# Substitutions in a nanobody designed against an Actinomycetes toxin

The target was a toxin from Actinomycetes, possibly a single domain of it.

Target sequence: MEVKDSALKHGVRPEDIRHALVNVIIVHFFDDYRMVVGPARDGSLLEVAVNRSSEVIHAMPVRPKFLRRK

Starting nanobody binder, numbered sequentially along the chain: EVQLVESGGGVVQPGGSLRLSCVASRIIVSENVMAWYRQTPGNQRDWLATIIPSGRTAYADSVKGRFTVSRDNAKNTVYLQMNSLRPEDTALYYCRDLDGNYWGQGTLVTVSS

Folding the sequences together gives this model.
């Protein structure tokens, strides 16, 4: 899985991105990508955007909107 | 202020089971991201399991299939059911509210033959 430079802009390390993608909690589906919520190695939650080509395009500490359920 | 109080630790033989409890005050466990960690002397705290408000969970590879995080909303309590315990599971176990970054005092689990 390739991690694009855009995904590294918020200081999330590739190792923590990988950890979150292996330990998925929630997936939100959008037209061109999915937003994956999962833990970094220290257990803090990340949001990780993955496009249709399975490239990681965005990663940062999870925003609350991706944790809500209705 | 927010308090998280862990209990249920003790001494158990390899292969045994324990159930840890974390009773919360001043937060509602079903509305917060709650997690379990453990720590051995000289090491950082290791993440083990998380439960989010929807009830979805995730587990570290080292405990997957052996440990289960759950909660009882009426008692405002989070649980960690630990099965098939091994000597390497010996540690101080912590409950954490990830939203507020609050920690409990820890409860000791010792697995020895």
């Amino acid at each position: 899985m390739e991690v694009k430079d855009s995904a590294l802009k918020h200081g999330v390390r590739p190792e923590d991105i990988r950890h979150a993608l292996v330990n998925v909690i929630i997936v939100h589906f959008f037209d061109d990508y999915r937003m994956v919520v999962g833990p970094a190695r220290d257990g803090s939650l990340l949001e990780v955007a993955v496009n249709r080509s399975s490239e990681v395009i965005h990663a940062m500490p999870v925003r609350p909107k991706f944790l809500r359920r209705k | 202020e927010v308090q998280l109080v862990e209990s249920g630790g003790g001494v158990v033989q390899p292969g045994g089971s324990l159930r840890l409890s974390c009773v919360a005050s001043r937060i509602i466990v079903s509305e917060n991201v709650m997690a379990w960690y453990r720590q051995t002397p000289g090491n950082q705290r290791d993440w083990l399991a998380t439960i989010i408000p929807s009830g979805r969970t995730a587990y570290a590879d080292s405990v997957k299939g052996r440990f289960t995080v759950s909660r009882d909303n009426a008692k405002n309590t989070v649980y960690l059911q630990m099965n098939s315990l091994r000597p390497e599971d010996t540690a101080l176990y912590y409950c954490r509210d990830l939203d507020g970054n609050y920690w409990g005092q820890g409860t000791l689990v010792t697995v020895s033959s």

All structures and binding outcomes described here were computed predictions, and none was measured in an experiment.

## 1. Thr50Leu

Thr50, in the binder's CDR2, rested against target Ile25. With leucine in its place, predicted affinity seemed about the same as that of the starting design, which remained the running best.

Leu50 touched target Leu45 instead, and neighboring contacts shifted. The larger side chain apparently traded one hydrophobic partner for another without a net gain.

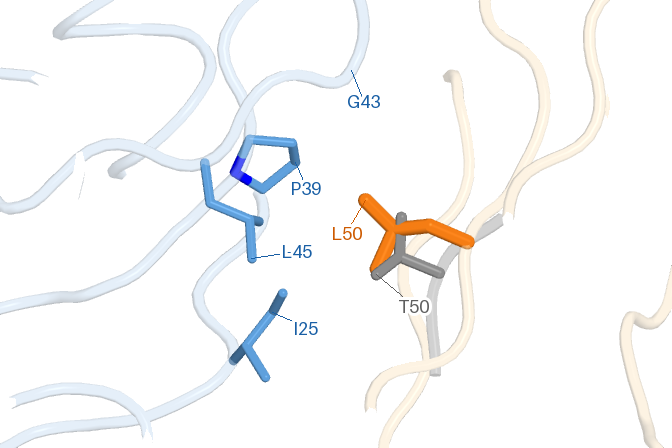
Thr50Leu near target Ile25 and Leu45, with the old side chain in gray, the new one in orange and target residues in blue. The close-ups each come from a single predicted structure, whose polar contacts are dashed; the text counts only contacts that most of the models share.

## 2. Ser54Gln, Gly55Asp and Gly100Arg

Binder Ser54 in CDR2 touched target Arg69, while Gly55 beside it and Gly100 in CDR3 made no lasting contact. Taken together, the substitutions were predicted to favor binding, and this mutant became the running best.

Gln54 lay along target Leu67, Arg68 and Arg69 and hydrogen-bonded to the backbone of Leu67 and Arg68. Asp55 formed a salt bridge with Arg69, binder Ile52 gained contact with Leu67, and Arg100 stayed off the target. Glutamine's reach and amide group plausibly helped, although no substitution was tested alone.

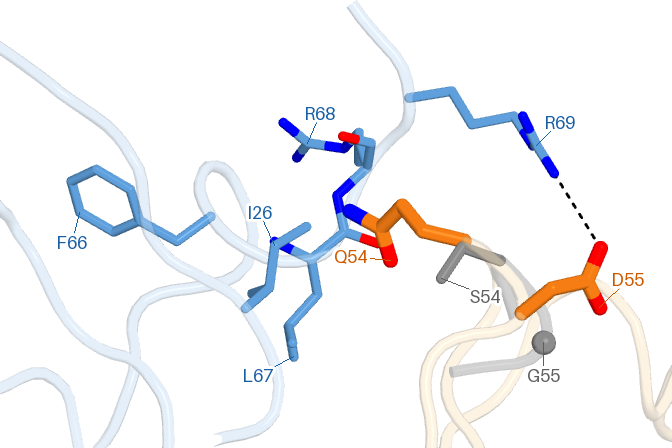
Ser54Gln and Gly55Asp beside target Leu67, Arg68 and Arg69.

## 3. Gln54Asp and Gly at position 55 (Asp55Gly)

Binder Gln54 bonded to the target backbone at Leu67 and Arg68, and Asp55 paired with target Arg69. Once both were replaced, the nanobody became a weaker binder in the model, so neither change was kept.

Asp54 only grazed target Ile26 and Arg69, and Gly55 had no steady partner. Losing the backbone bonds, the salt bridge or both probably accounted for the decline.

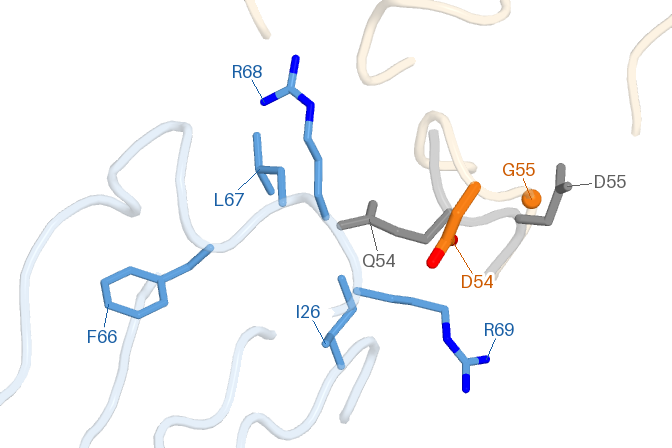
Gln54Asp and Asp55Gly near target Ile26, Leu67, Arg68 and Arg69.

## 4. Ile28Ala and Asp99Ser

Neither Ile28 in the binder's CDR1 nor Asp99 in its CDR3 touched the target consistently. Predicted engagement of the target intensified with the substitutions, and both joined the running best.

The new residues also stayed clear of the target, and binder Asp55 lost its salt bridge with target Arg69. The contacts did not explain the gain.

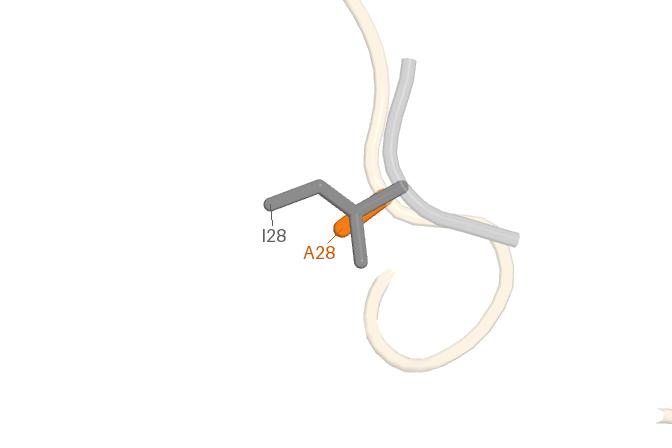
Ile28Ala, with no target residue near enough to be drawn.

## 5. Glu31Thr and Gln54Asn

In the running best, Glu31 of CDR1 formed a salt bridge with target Arg69. Binder Gln54 now sat against target Ile26, Leu67 and Arg68, hydrogen-bonding to the backbone of Phe66 and Arg68. The computed call on this pair was much worse, and it was dropped.

Thr31 had no steady contact, and Asn54 merely brushed Arg69. Asparagine keeps the amide but is one methylene shorter, so it probably could not reach the same backbone groups. The lost charge at binder position 31 may also have mattered.

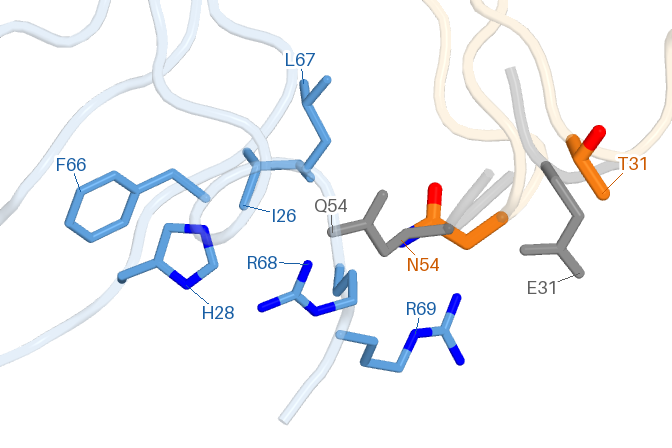
Gln54Asn and Glu31Thr with target Ile26 and Phe66 through Arg69.

## 6. Ser30Glu and Glu31Trp

Both binder residues engaged target Arg69, Ser30 through a backbone hydrogen bond and Glu31 through its charge. Given these substitutions, modelled binding dropped sharply, and the running best stood.

Neither new residue held the target, and binder Val33 and Ile52 lost contact with target Leu67. An acid placed one position earlier apparently could not stand in for Glu31, and the bulky tryptophan may have disturbed the loop.

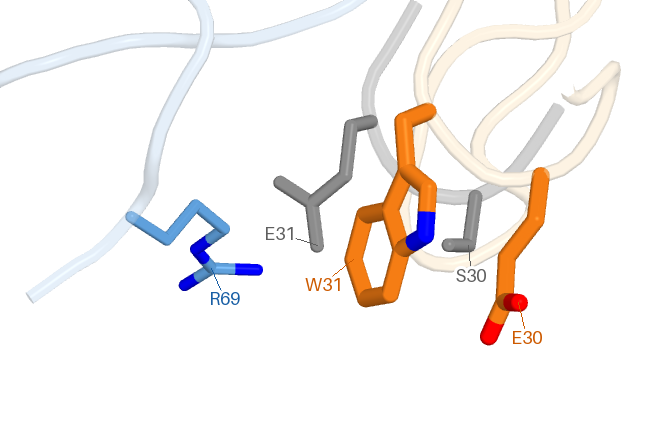
Ser30Glu and Glu31Trp with target Arg69.

## 7. Asn32Ser

Asn32 in the binder's CDR1 had no lasting contact with the target. The serine mutant's predicted affinity seemed about equal to that of the running best, so Asn32 stayed.

Ser32 made no steady contact either, consistent with an exchange of small polar side chains outside the interface.

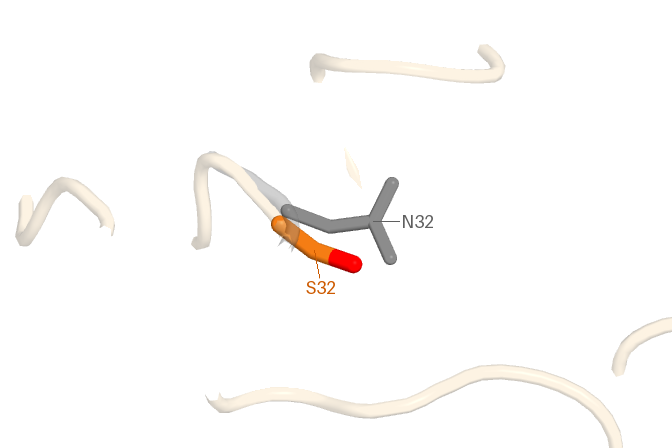
Asn32Ser, with no target residue close enough to show.

## 8. Ala28Pro and Gln54Asp

Binder Ala28 was clear of the target, whereas Gln54 bonded to the backbone of target Phe66 and Arg68. As a pair, the substitutions were predicted to disfavor binding strongly and were discarded.

Pro28 made no steady contact. Asp54 turned to target Arg69, forming a salt bridge and a bond to its backbone. These seemed a poor exchange for glutamine's broader contacts, though proline could also have altered CDR1.

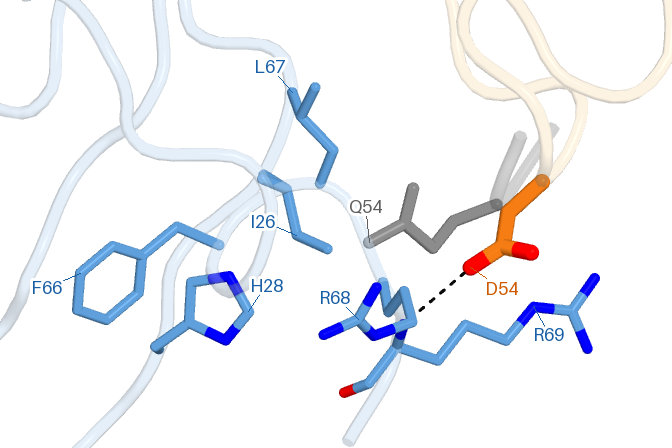
Gln54Asp near target Ile26, Phe66, Arg68 and Arg69.

## 9. Arg56Asp and Tyr59Lys

In the binder's CDR2, Arg56 lay across target Ile25 and Ile26, and Tyr59 skimmed target Asn23. With both substitutions introduced, the nanobody became a far weaker predicted binder, and neither was retained.

Asp56 kept Ile25 and paired with target Arg69 but left Ile26, while Lys59 still only skimmed Asn23. Binder Gln54 lost target Ile26, Phe66 and Leu67. Arginine's long aliphatic stem may have covered the isoleucines better than a short acid could.

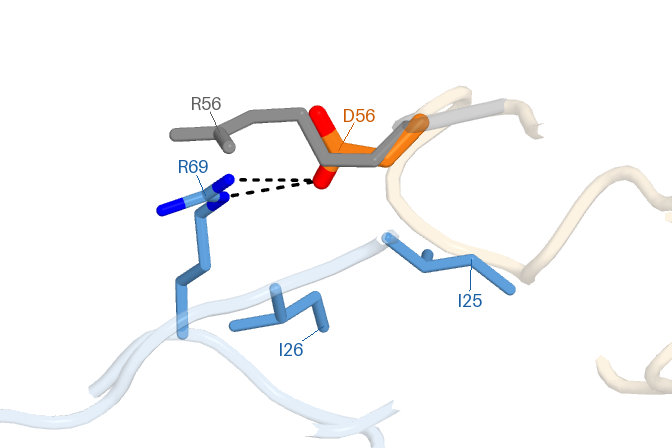
Arg56Asp beside target Ile25, Ile26 and Arg69.

## 10. Gln54Trp

This mutant changed only binder Gln54, which touched target Ile26 and Leu67 and bonded to the backbone of Phe66 and Arg68. Computed engagement of the target waned greatly, and glutamine stayed.

Trp54 touched target Ile26 and Leu67 through Arg69, but its backbone bond went to Leu67 instead. Binder Val33 and Ile52 both lost Leu67. The large ring probably crowded out its neighbors while failing to reproduce the amide's hydrogen bonds.

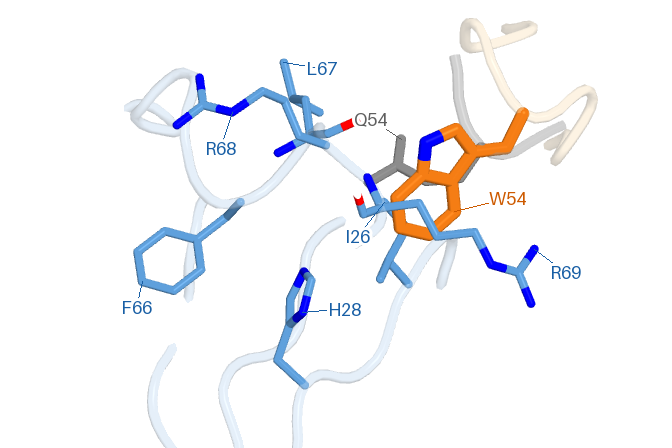
Gln54Trp among target Ile26, His28 and Phe66 through Arg69.

## 11. Ser30Leu, Glu31Arg and Arg96Leu

Binder Ser30 and Glu31 held target Arg69, and Arg96 in CDR3 lightly touched target Asp42. The predicted call was worse, leaving the running best unchanged.

Leu30 only grazed Arg69, while Arg31 and Leu96 had no steady partners. Reversing one charge and removing another plausibly cost the attraction to Arg69 and Asp42, but the effects could not be separated.

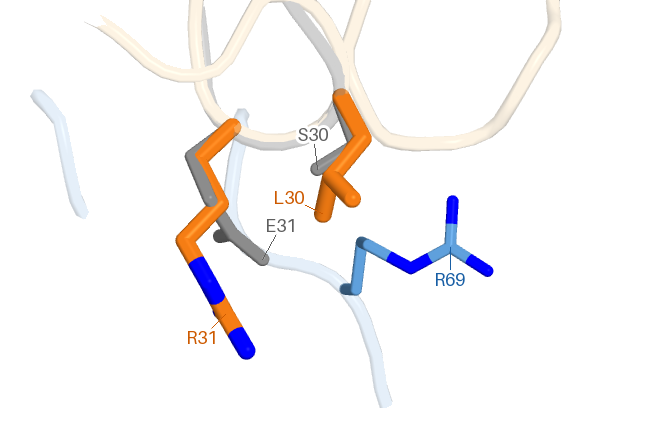
Ser30Leu and Glu31Arg with target Arg69.

## 12. Leu98Tyr

Leu98 in the binder's CDR3 made glancing contact with target Gly43 and Ser44. Given tyrosine there, predicted binding fell steeply, and leucine was kept.

Tyr98 pressed against target Ser44 and Leu45 and bonded to the Leu45 backbone. However, binder Ile52 lost target Leu67, and Gln54 lost its bond to Phe66 and its packing against Arg68. The bigger side chain may have shifted the binder at the expense of CDR2.

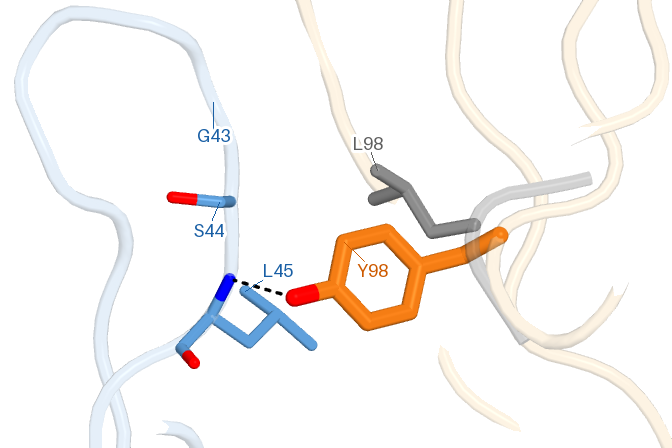
Leu98Tyr beside target Gly43, Ser44 and Leu45.

## 13. Gln54Asp, Asp55Gly and Ser99Asp

Of these binder residues, only Gln54 had steady contacts, with target Ile26 and Phe66 through Arg68. The mutant's computed affinity seemed far lower than that of the running best, and it was set aside.

Asp54 made only faint contacts, and Gly55 and Asp99 made no lasting ones. The loss of glutamine's backbone bonds was a likely cause, although the mutant also undid part of the change in mutant 4.

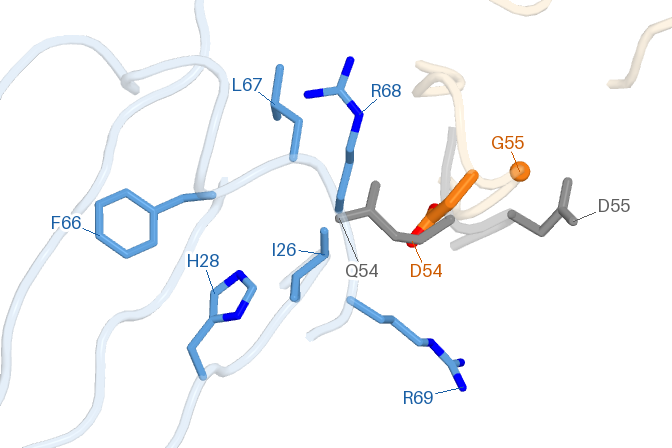
Gln54Asp and Asp55Gly with target Ile26, Phe66, Leu67 and Arg69.

## 14. Pro53Tyr

Pro53 in the binder's CDR2 just reached target Leu67 and Arg69. Taken on its own, Pro53Tyr was predicted to disfavor binding, and it was not carried forward.

Tyr53 settled against target Leu67 and Arg68, but binder Gln54 gave up Ile26, Phe66 and Leu67 and bonded to the Arg69 backbone. The ring may have displaced glutamine, or the loop may have needed proline's rigidity.

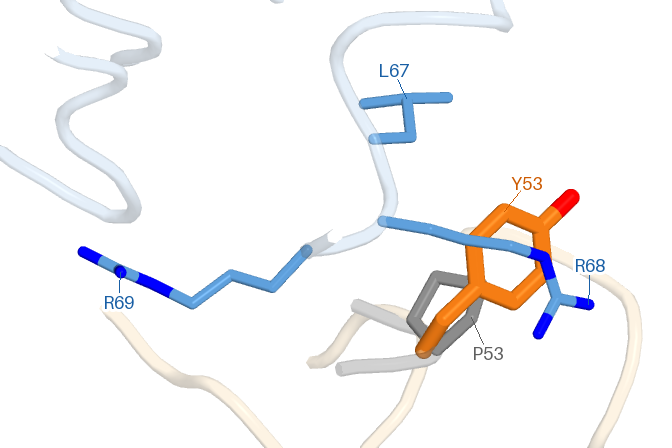
Pro53Tyr beside target Leu67, Arg68 and Arg69.

## 15. Glu31Tyr, Ile52Val and Pro53Tyr

Binder Glu31 paired with target Arg69, Ile52 touched target Ile25, Ile26 and Leu67, and Pro53 brushed Leu67 and Arg69. Once all were replaced, the design became a much weaker binder in the model and was dropped.

Tyr31 lost the salt bridge, and the shorter Val52 no longer reached Leu67. Tyr53 again met Leu67 and Arg68, with the same losses at binder Gln54. Each change could have contributed.

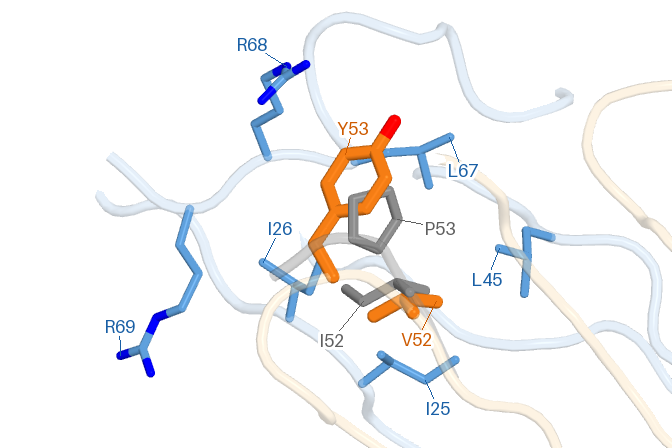
Ile52Val and Pro53Tyr near target Ile25, Ile26, Leu67 and Arg68.

## 16. Arg56Phe and Leu98Tyr

Binder Arg56 covered target Ile25 and Ile26, and Leu98 skimmed target Gly43 and Ser44. Predicted engagement of the target fell away markedly with these substitutions, and the running best remained.

Phe56 kept both isoleucines, and Tyr98 repeated its contacts from mutant 12. Binder Tyr37, Ile52 and Gln54 lost packing against target Asp42, Leu67 and Ile26, respectively. Leu98Tyr alone had produced a large predicted loss, so the effect of phenylalanine was unclear.

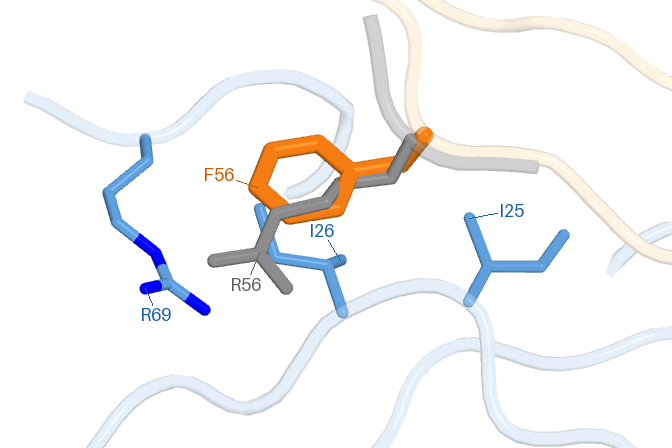
Arg56Phe with target Ile25, Ile26 and Arg69.

## 17. Ser30Thr, Gln54Asn and Leu98Asp

Binder Ser30 bonded to target Arg69, Gln54 to the backbone of target Phe66 and Arg68, and Leu98 grazed target Gly43 and Ser44. The modelled call was much worse, and nothing was kept.

Thr30 lost Arg69, Asn54 touched only Arg69, and Asp98 scarcely reached Gly43. As in mutant 5, the shorter amide seemed unable to replace glutamine, though again it was not tested alone.

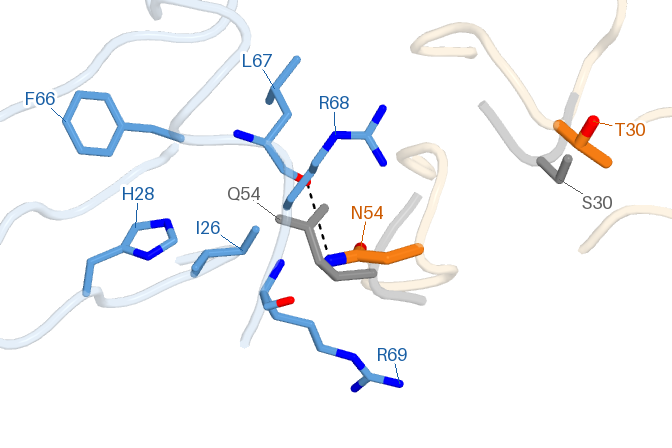
Gln54Asn and Ser30Thr near target Ile26 and Phe66 through Arg69.

## 18. Pro53Leu, Gln54Asn and Leu98Gln

Binder Pro53 lightly touched target Leu67 and Arg69, Gln54 held the nearby target backbone, and Leu98 brushed target Gly43 and Ser44. With these substitutions, expected binding dropped heavily, and the mutant was discarded.

Gln98 bonded to the Gly43 backbone, but Leu53 and Asn54 made only marginal contacts. Binder Thr50 also lost target Ile25, and Ile52 lost Leu67. The new bond probably could not offset a loosened CDR2.

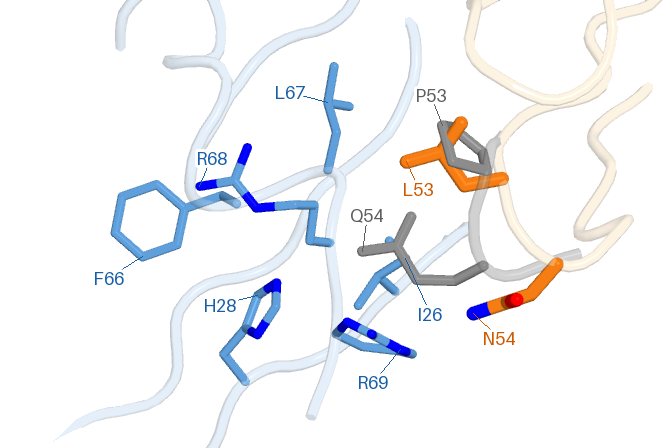
Gln54Asn and Pro53Leu with target Ile26, Leu67, Arg68 and Arg69.

## 19. Val33Pro

Val33 in the binder's CDR1 sat against target Leu45 and Leu67. The proline mutant's predicted affinity seemed higher than that of the running best, which it replaced.

Pro33 kept both leucines. In CDR3, binder Arg96 gained a hydrogen bond to the backbone of target Asp42, and Leu98 settled against Leu45. Proline may have steadied CDR1 while preserving a nonpolar surface, letting CDR3 sit closer.

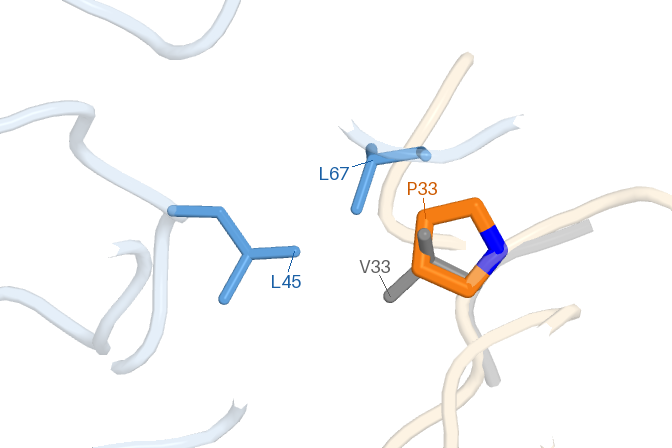
Val33Pro with target Leu45 and Leu67.

## The final design and what the predictions favored

Mutant 19 was the overall best and was predicted to bind far better than the start. It carried Ile28Ala, Val33Pro, Ser54Gln, Gly55Asp, Asp99Ser and Gly100Arg.

Final sequence: EVQLVESGGGVVQPGGSLRLSCVASRIAVSENPMAWYRQTPGNQRDWLATIIPQDRTAYADSVKGRFTVSRDNAKNTVYLQMNSLRPEDTALYYCRDLSRNYWGQGTLVTVSS

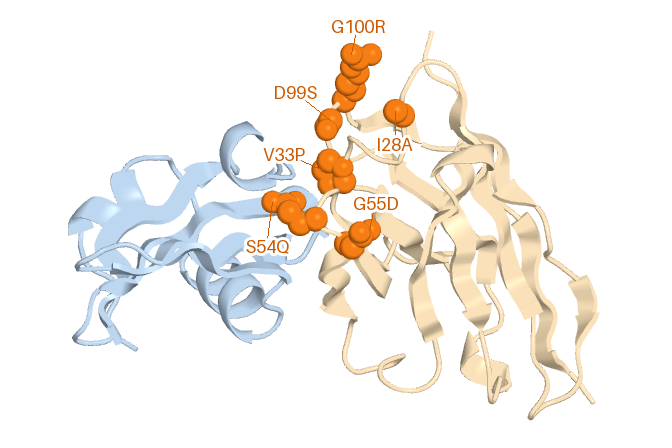
The final complex, with the target in pale blue, the binder in pale orange and side chains that differ from the start as orange spheres.

The predictions favored a binder that covered the target's hydrophobic Ile25, Ile26, Leu45 and Leu67 with modestly sized, largely nonpolar side chains. Binder Pro33, Thr50, Ile52, Ala58 and Leu98 did this, together with the long Arg56. In the framework, aromatic Trp47 lay against target His19, Asn23, Pro39 and Gly43, while Tyr37 joined Arg96 of CDR3 in bonding to the backbone of target Asp42.

At binder position 54 they favored glutamine, an amide long enough to reach the backbone of target Phe66 and Arg68, with proline before it. Every mutant that replaced Gln54 was predicted to bind less well. So was every mutant that replaced binder Glu31, although that position was never changed alone and its salt bridge was not among the final contacts.

The predictions disfavored tyrosine at binder positions 53 and 98 and tryptophan at 54, where new local contacts came with losses in CDR2. They also disfavored mutants that traded the contacts of Gln54 or Arg56 for a salt bridge with target Arg69. Overall, they favored preserving CDR2's packing and backbone hydrogen bonds over adding bulk or charge pairs.